# Interface replacements in a minibinder against a DUF2478 protein

The target is a DUF2478 domain-containing protein from Sandaracinus amylolyticus.

Target sequence: MNDVNFEVLEKGFGIALWRNVVIQMSLSDPNEARMRATRQAGRKLMTQTRGPIGAVIVVGPKCPVPDAVAREHAVGFLSDMRERARGVCLVFEGDGFLAAASRLAMVGMISAARFPFEYKIARYDSEADVFLRQHLDAWSAGELVSAINRLRVRIPVDS

Starting binder sequence: SAFKEAEKELKELGKDKNNEEYRRFWKVYRIAAEAAEKGFFNEEQKEKLLQIVKEFIEYLKKQQK

Folding the sequences together gives this model.
């Protein structure tokens, strides 16, 4: 059962629902509309499932930081899921200065919000697979990575 | 403090160019620094942030030759 439901497919951005997990990928332009779409996908997952859910947010190495309004909606996405989420993994890809600083900025933002769910700031998809398997209903090793990759290959890169 | 000295140097290096890399880093840095100022970082995280800023400063200096 490898149904990946693609909610948004845009240049540099995508959202998918897979089992009890919201998968969002931001490779560029993390604007307000995209963060609001992420919130709507989270709400849709909560209406379509019962019990605990999770989220994976993948941020590409060249993706800029969202502006203040977009960040408010990104935090709102996490707040909307506060009672249902058991784990959230943020995958900041890349080894450059922006990625390293972004990981620390995200730690600060999540720490300030004092969310009740467990979270992980990661560099690789495989870390998200390991982390969320520990906190949600089991799936086989690598299945979440496969779902993330199915979203990645569907995101337009040249248009 | 060490953060104030690094921040001053970073600002100086970013002034004379339309440097998008600097602008993007500065924005993320200020978000992290604000969290540190509000006490949401332990000492290890503060040291890591400072080290990242120092390394970025050295990177920018090499680009200005």

All structures, and all judgments of whether a change helps, harms or preserves binding, are computed rather than measured.

## A35G, I52L, F56M and Y59T

The starting binder is the first reference, the design to beat. Its A35 contacts target G108, I52 contacts target A100, and F56 and Y59 meet target F97. Under A35G, I52L, F56M and Y59T, predicted affinity goes down, so the candidate is dropped.

The binder shifts: L52 adds target A101 and M56 keeps target F97, but G35 and T59 only graze their partners, and F41 loses target G108. Thinner packing may explain the decline.

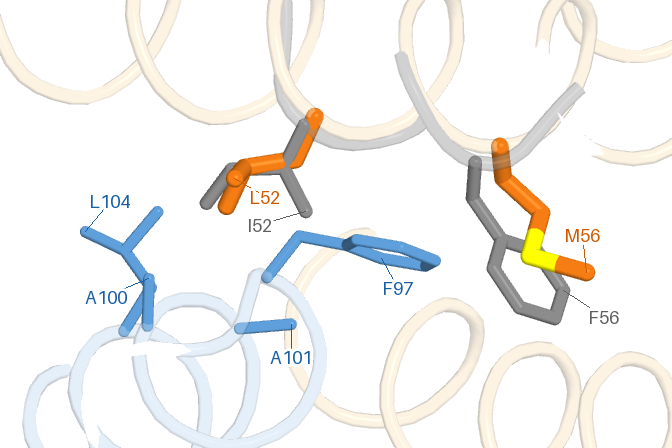
I52L and F56M near target F97, A100 and A101, with old side chains gray, new ones orange and target residues blue. The close-ups each come from a single predicted structure, whose polar contacts are dashed; the text counts only contacts that most of the models share.

## R24W, A32L, A35Q and Q45H

Binder R24 hydrogen-bonds to the backbone of target K62 and contacts target L98. Binder A32 and A35 face target A105 and G108, while Q45 brushes target L104 and V107. The sequence containing R24W, A32L, A35Q and Q45H is predicted to bind far more loosely.

No reliable complex emerges. Enlarging both alanines may crowd the target helix, though no replacement is tested alone.

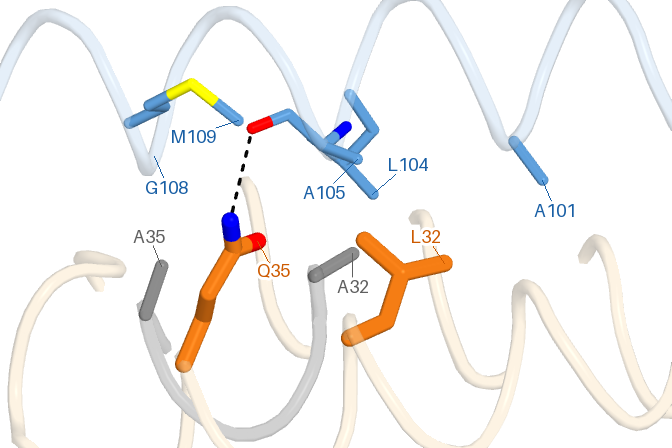
A32L and A35Q near target A105 and G108.

## F25H

F25, in the binder's second helix, rests against target F97 and A101. When F25H is introduced into the reference, modelled binding is greatly weakened.

The candidate cannot be placed with confidence. Histidine's smaller, more polar ring probably suits this hydrophobic patch poorly.

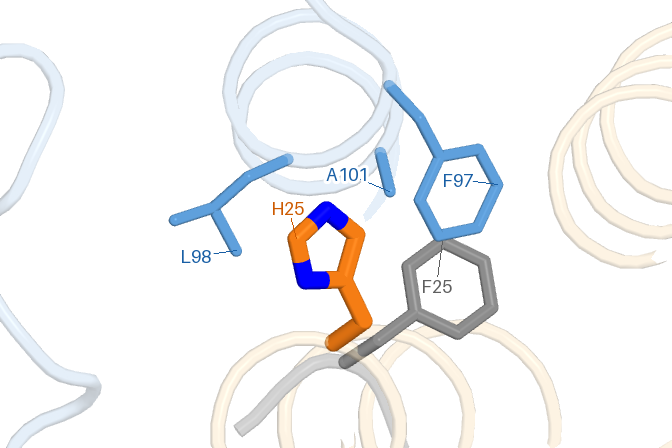
F25H near target F97, L98 and A101.

## R24I, A32P, F41I and F56I

Binder R24 meets target K62 and L98, A32 meets target A105, loop residue F41 covers target L104 and G108, and F56 meets target F97. In this model, R24I, A32P, F41I and F56I appear to leave the binder much worse at binding.

Its position becomes uncertain. Proline could disrupt the second helix, but the other replacements may contribute.

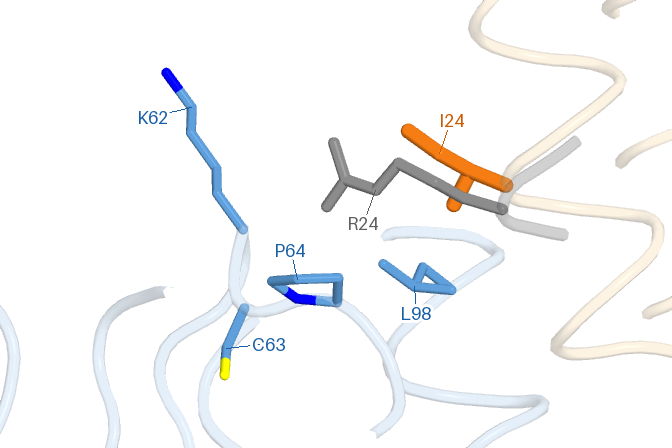
R24I, overlaid on the reference pose, near target K62, P64 and L98.

## I31F and Y59D

Binder I31 lies against target R71, A105 and M109, and Y59 against target F97. Introducing I31F and Y59D is expected to lower binding.

Binder F31 contacts target V65 and R71 but misses A105 and M109, while D59 still meets target F97. Either the lost packing or a charge beside a nonpolar ring could be responsible.

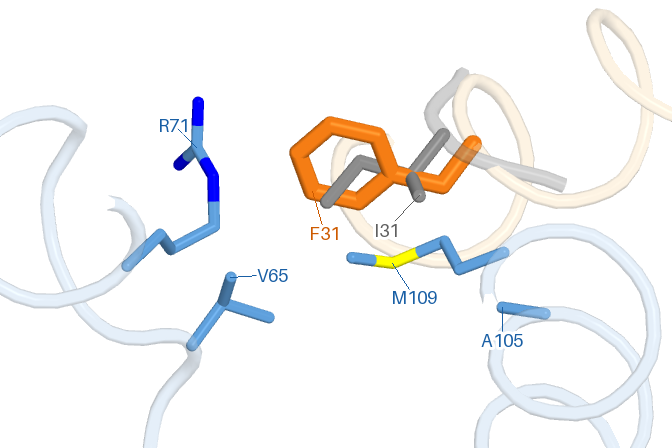
I31F among target V65, R71, A105 and M109.

## F41D

F41 reaches from the binder's loop to target L104 and G108. The F41D candidate is predicted to show far weaker binding than the reference.

Binder D41 makes no lasting target contact, and neighboring F40 loses target A112. A short, charged side chain probably cannot hold the loop against this nonpolar surface.

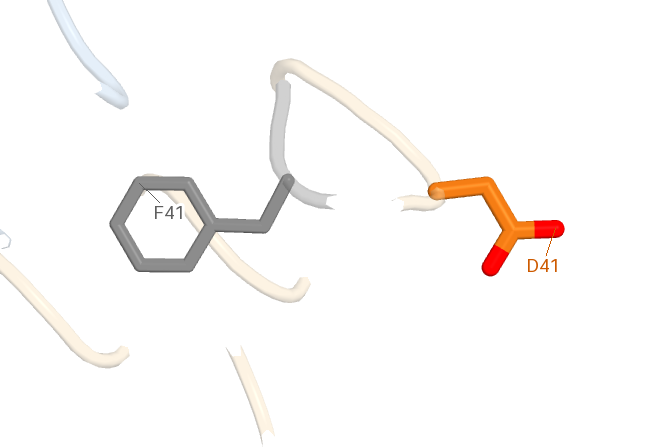
F41D, with the old binder overlaid on the new pose and no target residue close enough to draw.

## I52V and Y59F

In the binder's third helix, I52 contacts target A100 and Y59 contacts target F97. Under I52V and Y59F, computed affinity holds about steady, and the reference stays.

Both contacts persist, suggesting that isoleucine's extra carbon and tyrosine's hydroxyl matter little here.

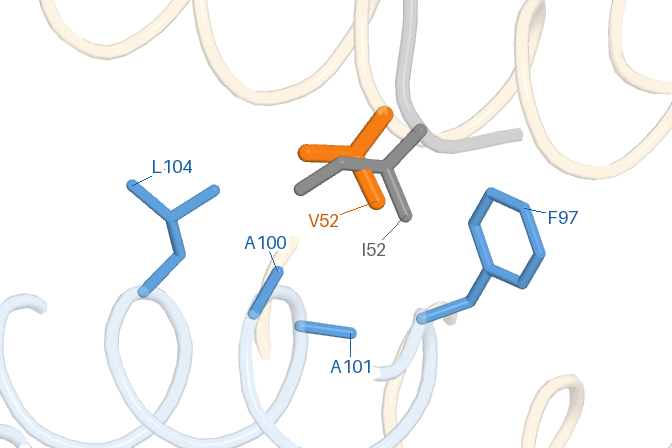
I52V near target A100, A101 and L104.

## A32M

A32, in the binder's second helix, sits against target A105. The sequence containing A32M is predicted to bind much more loosely.

No dependable pose is found. The helices probably approach too closely to admit methionine, which also fits the poor result for the candidate containing A32L.

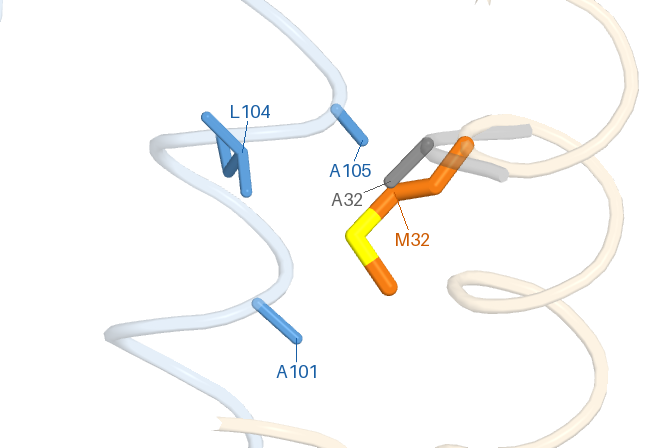
A32M near target A101, L104 and A105.

## I31Y

Binder I31 spans target R71, A105 and M109. When I31Y is introduced into the reference, predicted binding is weakened.

Binder Y31 lies against target R71 and hydrogen-bonds to it, but gives up target A105 and M109, as phenylalanine does. The new bond apparently fails to repay that hydrophobic packing.

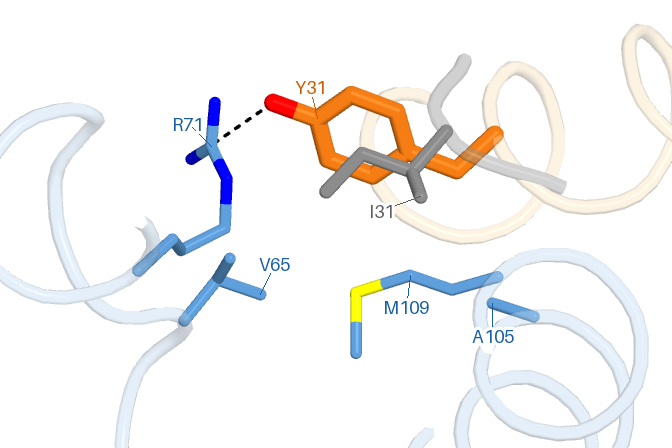
I31Y near target R71, A105 and M109.

## A35L and F56N

Binder A35 faces target G108, and F56 adjoins target F97. In this model, A35L and F56N appear to leave the binder far worse at binding.

The complex is too uncertain to assign contacts. Leucine may crowd the target helix, asparagine may sacrifice aromatic packing, or both.

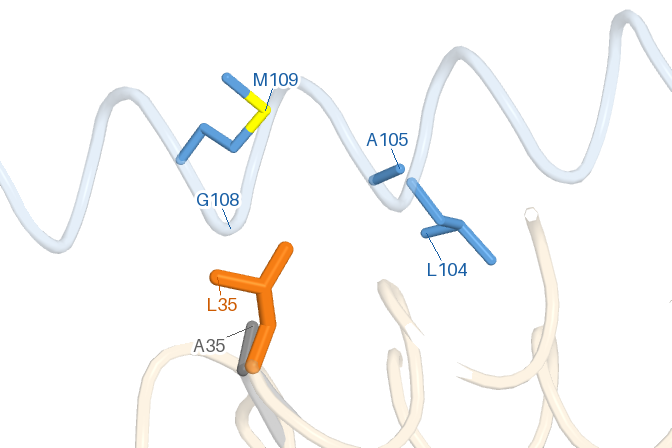
A35L, overlaid on the reference pose, near target G108 and M109.

## F56W and Y59F

Binder F56 and Y59 both touch target F97. Introducing F56W and Y59F is expected to lower binding sharply.

No trustworthy arrangement results. Since Y59F is tolerated alongside I52V, tryptophan's bulk is the likelier cause, although it is not tested alone.

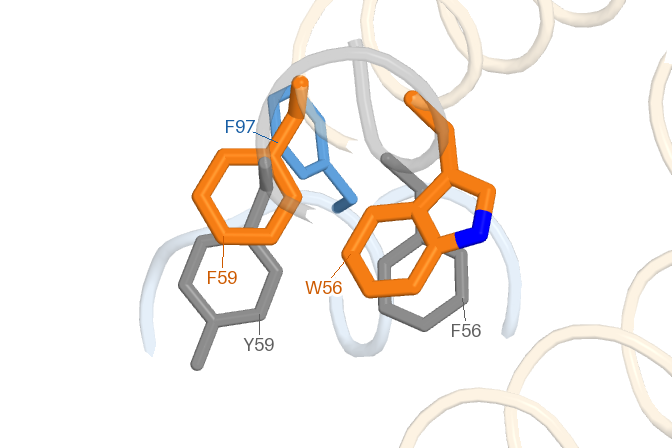
F56W and Y59F beside target F97.

## V28T and V53I

Binder V28 sits among target V65, L98, A101 and S102, while binder V53 has no consistent target contact. The candidate with V28T and V53I is predicted to show stronger binding and becomes the reference.

Binder T28 retains all those partners except target V65, and I53 remains off the interface. These contacts do not explain the gain. Threonine may suit the polar target S102, or isoleucine may improve packing within the binder.

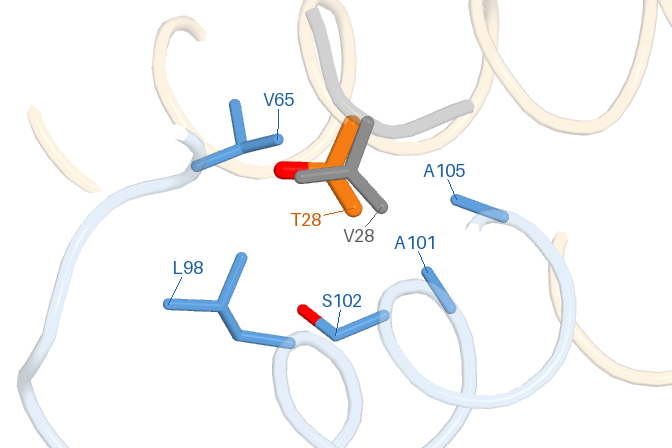
V28T among target V65, L98, A101 and S102.

## R24Q

Binder R24 hydrogen-bonds to the target K62 backbone and leans on target K62 and L98. Under R24Q, predicted affinity goes up, and the replacement is carried forward.

Binder Q24 loses the bond and only skims target P64, V65 and L98, so contacts do not account for the improvement. Removing a positive charge near target K62 might help.

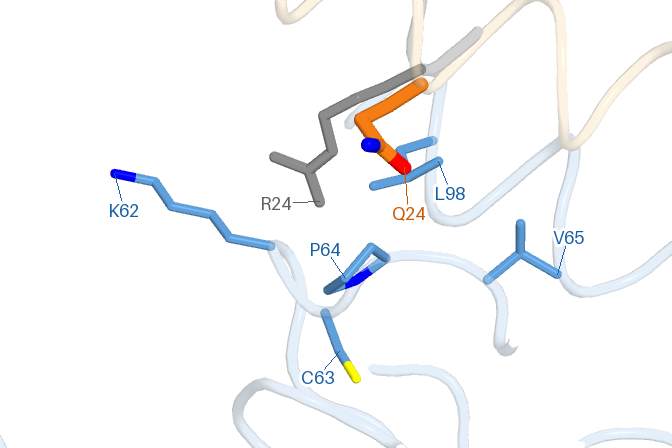
R24Q near target K62, P64, V65 and L98.

## A35G, F41L, N42S and K48E

Binder A35 contacts target G108, F41 covers target L104, V107 and G108, and K48 meets target L104. Binder N42, in the loop, has no stable target partner. The sequence containing A35G, F41L, N42S and K48E is predicted to bind more tightly and becomes the reference.

Binder G35 and L41 touch their partners only lightly, S42 stays clear, and E48 keeps target L104. Binder F40 gains target G108 and Q45 gains target L104, while F25 loses target A101 and I52 loses target L104. The loop may settle more favorably, but no single replacement can be credited, and A35G also appears in a losing candidate.

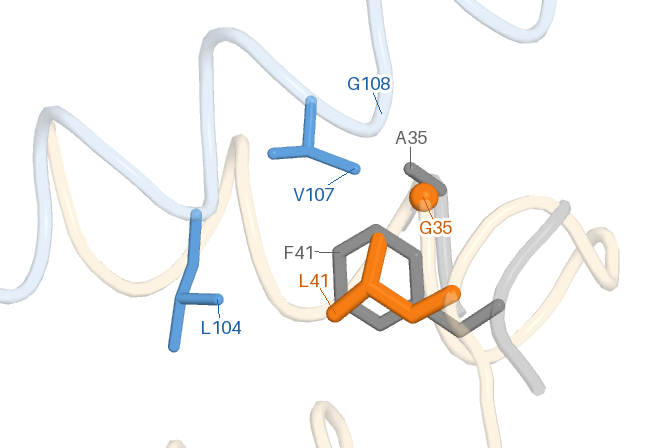
F41L and A35G near target L104, V107 and G108.

## T28Y and F40M

Binder T28 contacts target L98, A101 and S102, and F40 covers target G108, S111 and A112. When T28Y and F40M enter the reference, modelled binding is greatly weakened, so neither is kept.

Both positions retain their partners. Binder Y28 gains target V65 as I31 loses it, and Q24 gains target L98. The contacts leave so large a decline unexplained, though tyrosine may crowd its neighbors and methionine lacks a flat ring.

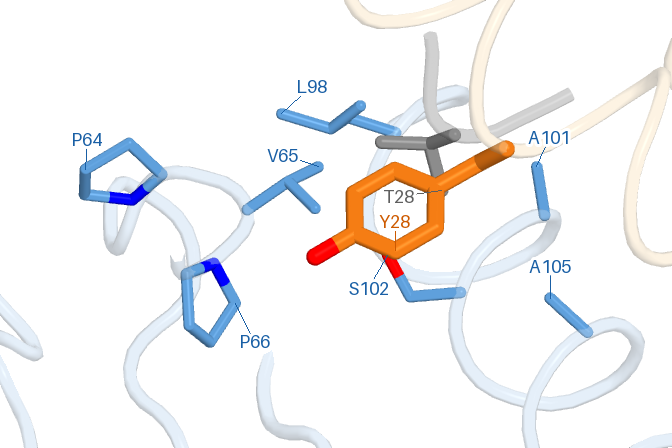
T28Y among target V65, L98, A101 and S102.

## Q24L, F40I, I52M and E55Y

Binder Q24 now contacts target P64, F40 covers target G108, S111 and A112, I52 meets target A100, and E55 meets target F97. In this model, Q24L, F40I, I52M and E55Y appear to leave the binder much worse at binding, and the reference stands.

Binder L24 moves to target L98, I40 keeps only target G108, M52 adds target A101 and L104, and Y55 retains target F97. Binder T28 gains target V65, while I31 loses target M109. Reduced loop coverage may outweigh the additions.

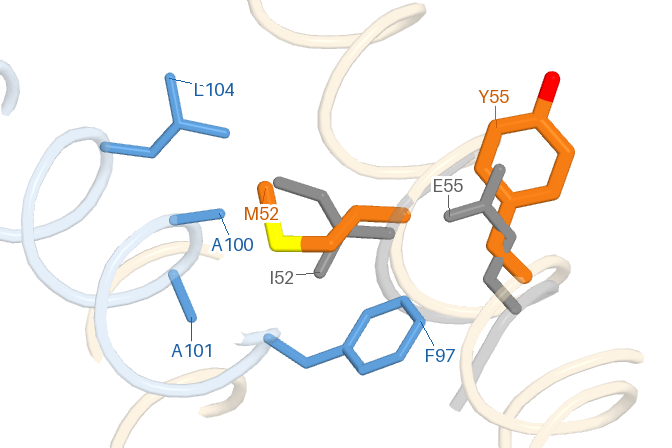
I52M and E55Y near target F97, A100, A101 and L104.

## Final design

The best design carries R24Q, V28T, A35G, F41L, N42S, K48E and V53I. Its interface is confidently modelled, and its predicted binding is far better than the starting binder's.

Final sequence: SAFKEAEKELKELGKDKNNEEYRQFWKTYRIAAEGAEKGFLSEEQKEELLQIIKEFIEYLKKQQK

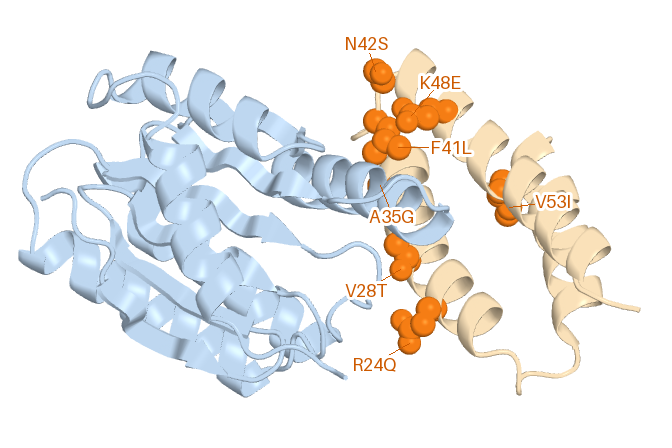
The final complex, with the target pale blue, the binder pale orange and side chains that differ from the start as orange spheres.

## What the target wants from a binder

The predictions favor close, largely nonpolar packing along the target's helical surface from F97 to A112. Binder F25, F56 and a tyrosine or phenylalanine at 59 gather around target F97, joined by E55. Isoleucine or valine at binder position 52 covers target A100, while binder Q45, E48 and L49 meet target L104.

In the binder's second helix, they favor glutamine over arginine at 24, a compact residue such as threonine at 28, isoleucine at 31, and small residues at 32 and 35. In its loop, they favor phenylalanine at 40 and a hydrophobic residue such as leucine at 41.

Single replacements argue against histidine at binder position 25, tyrosine at 31, methionine at 32 and aspartate at 41. Combined replacements argue, less firmly, against bulk at 28 or 35 and against replacing F40 or F56.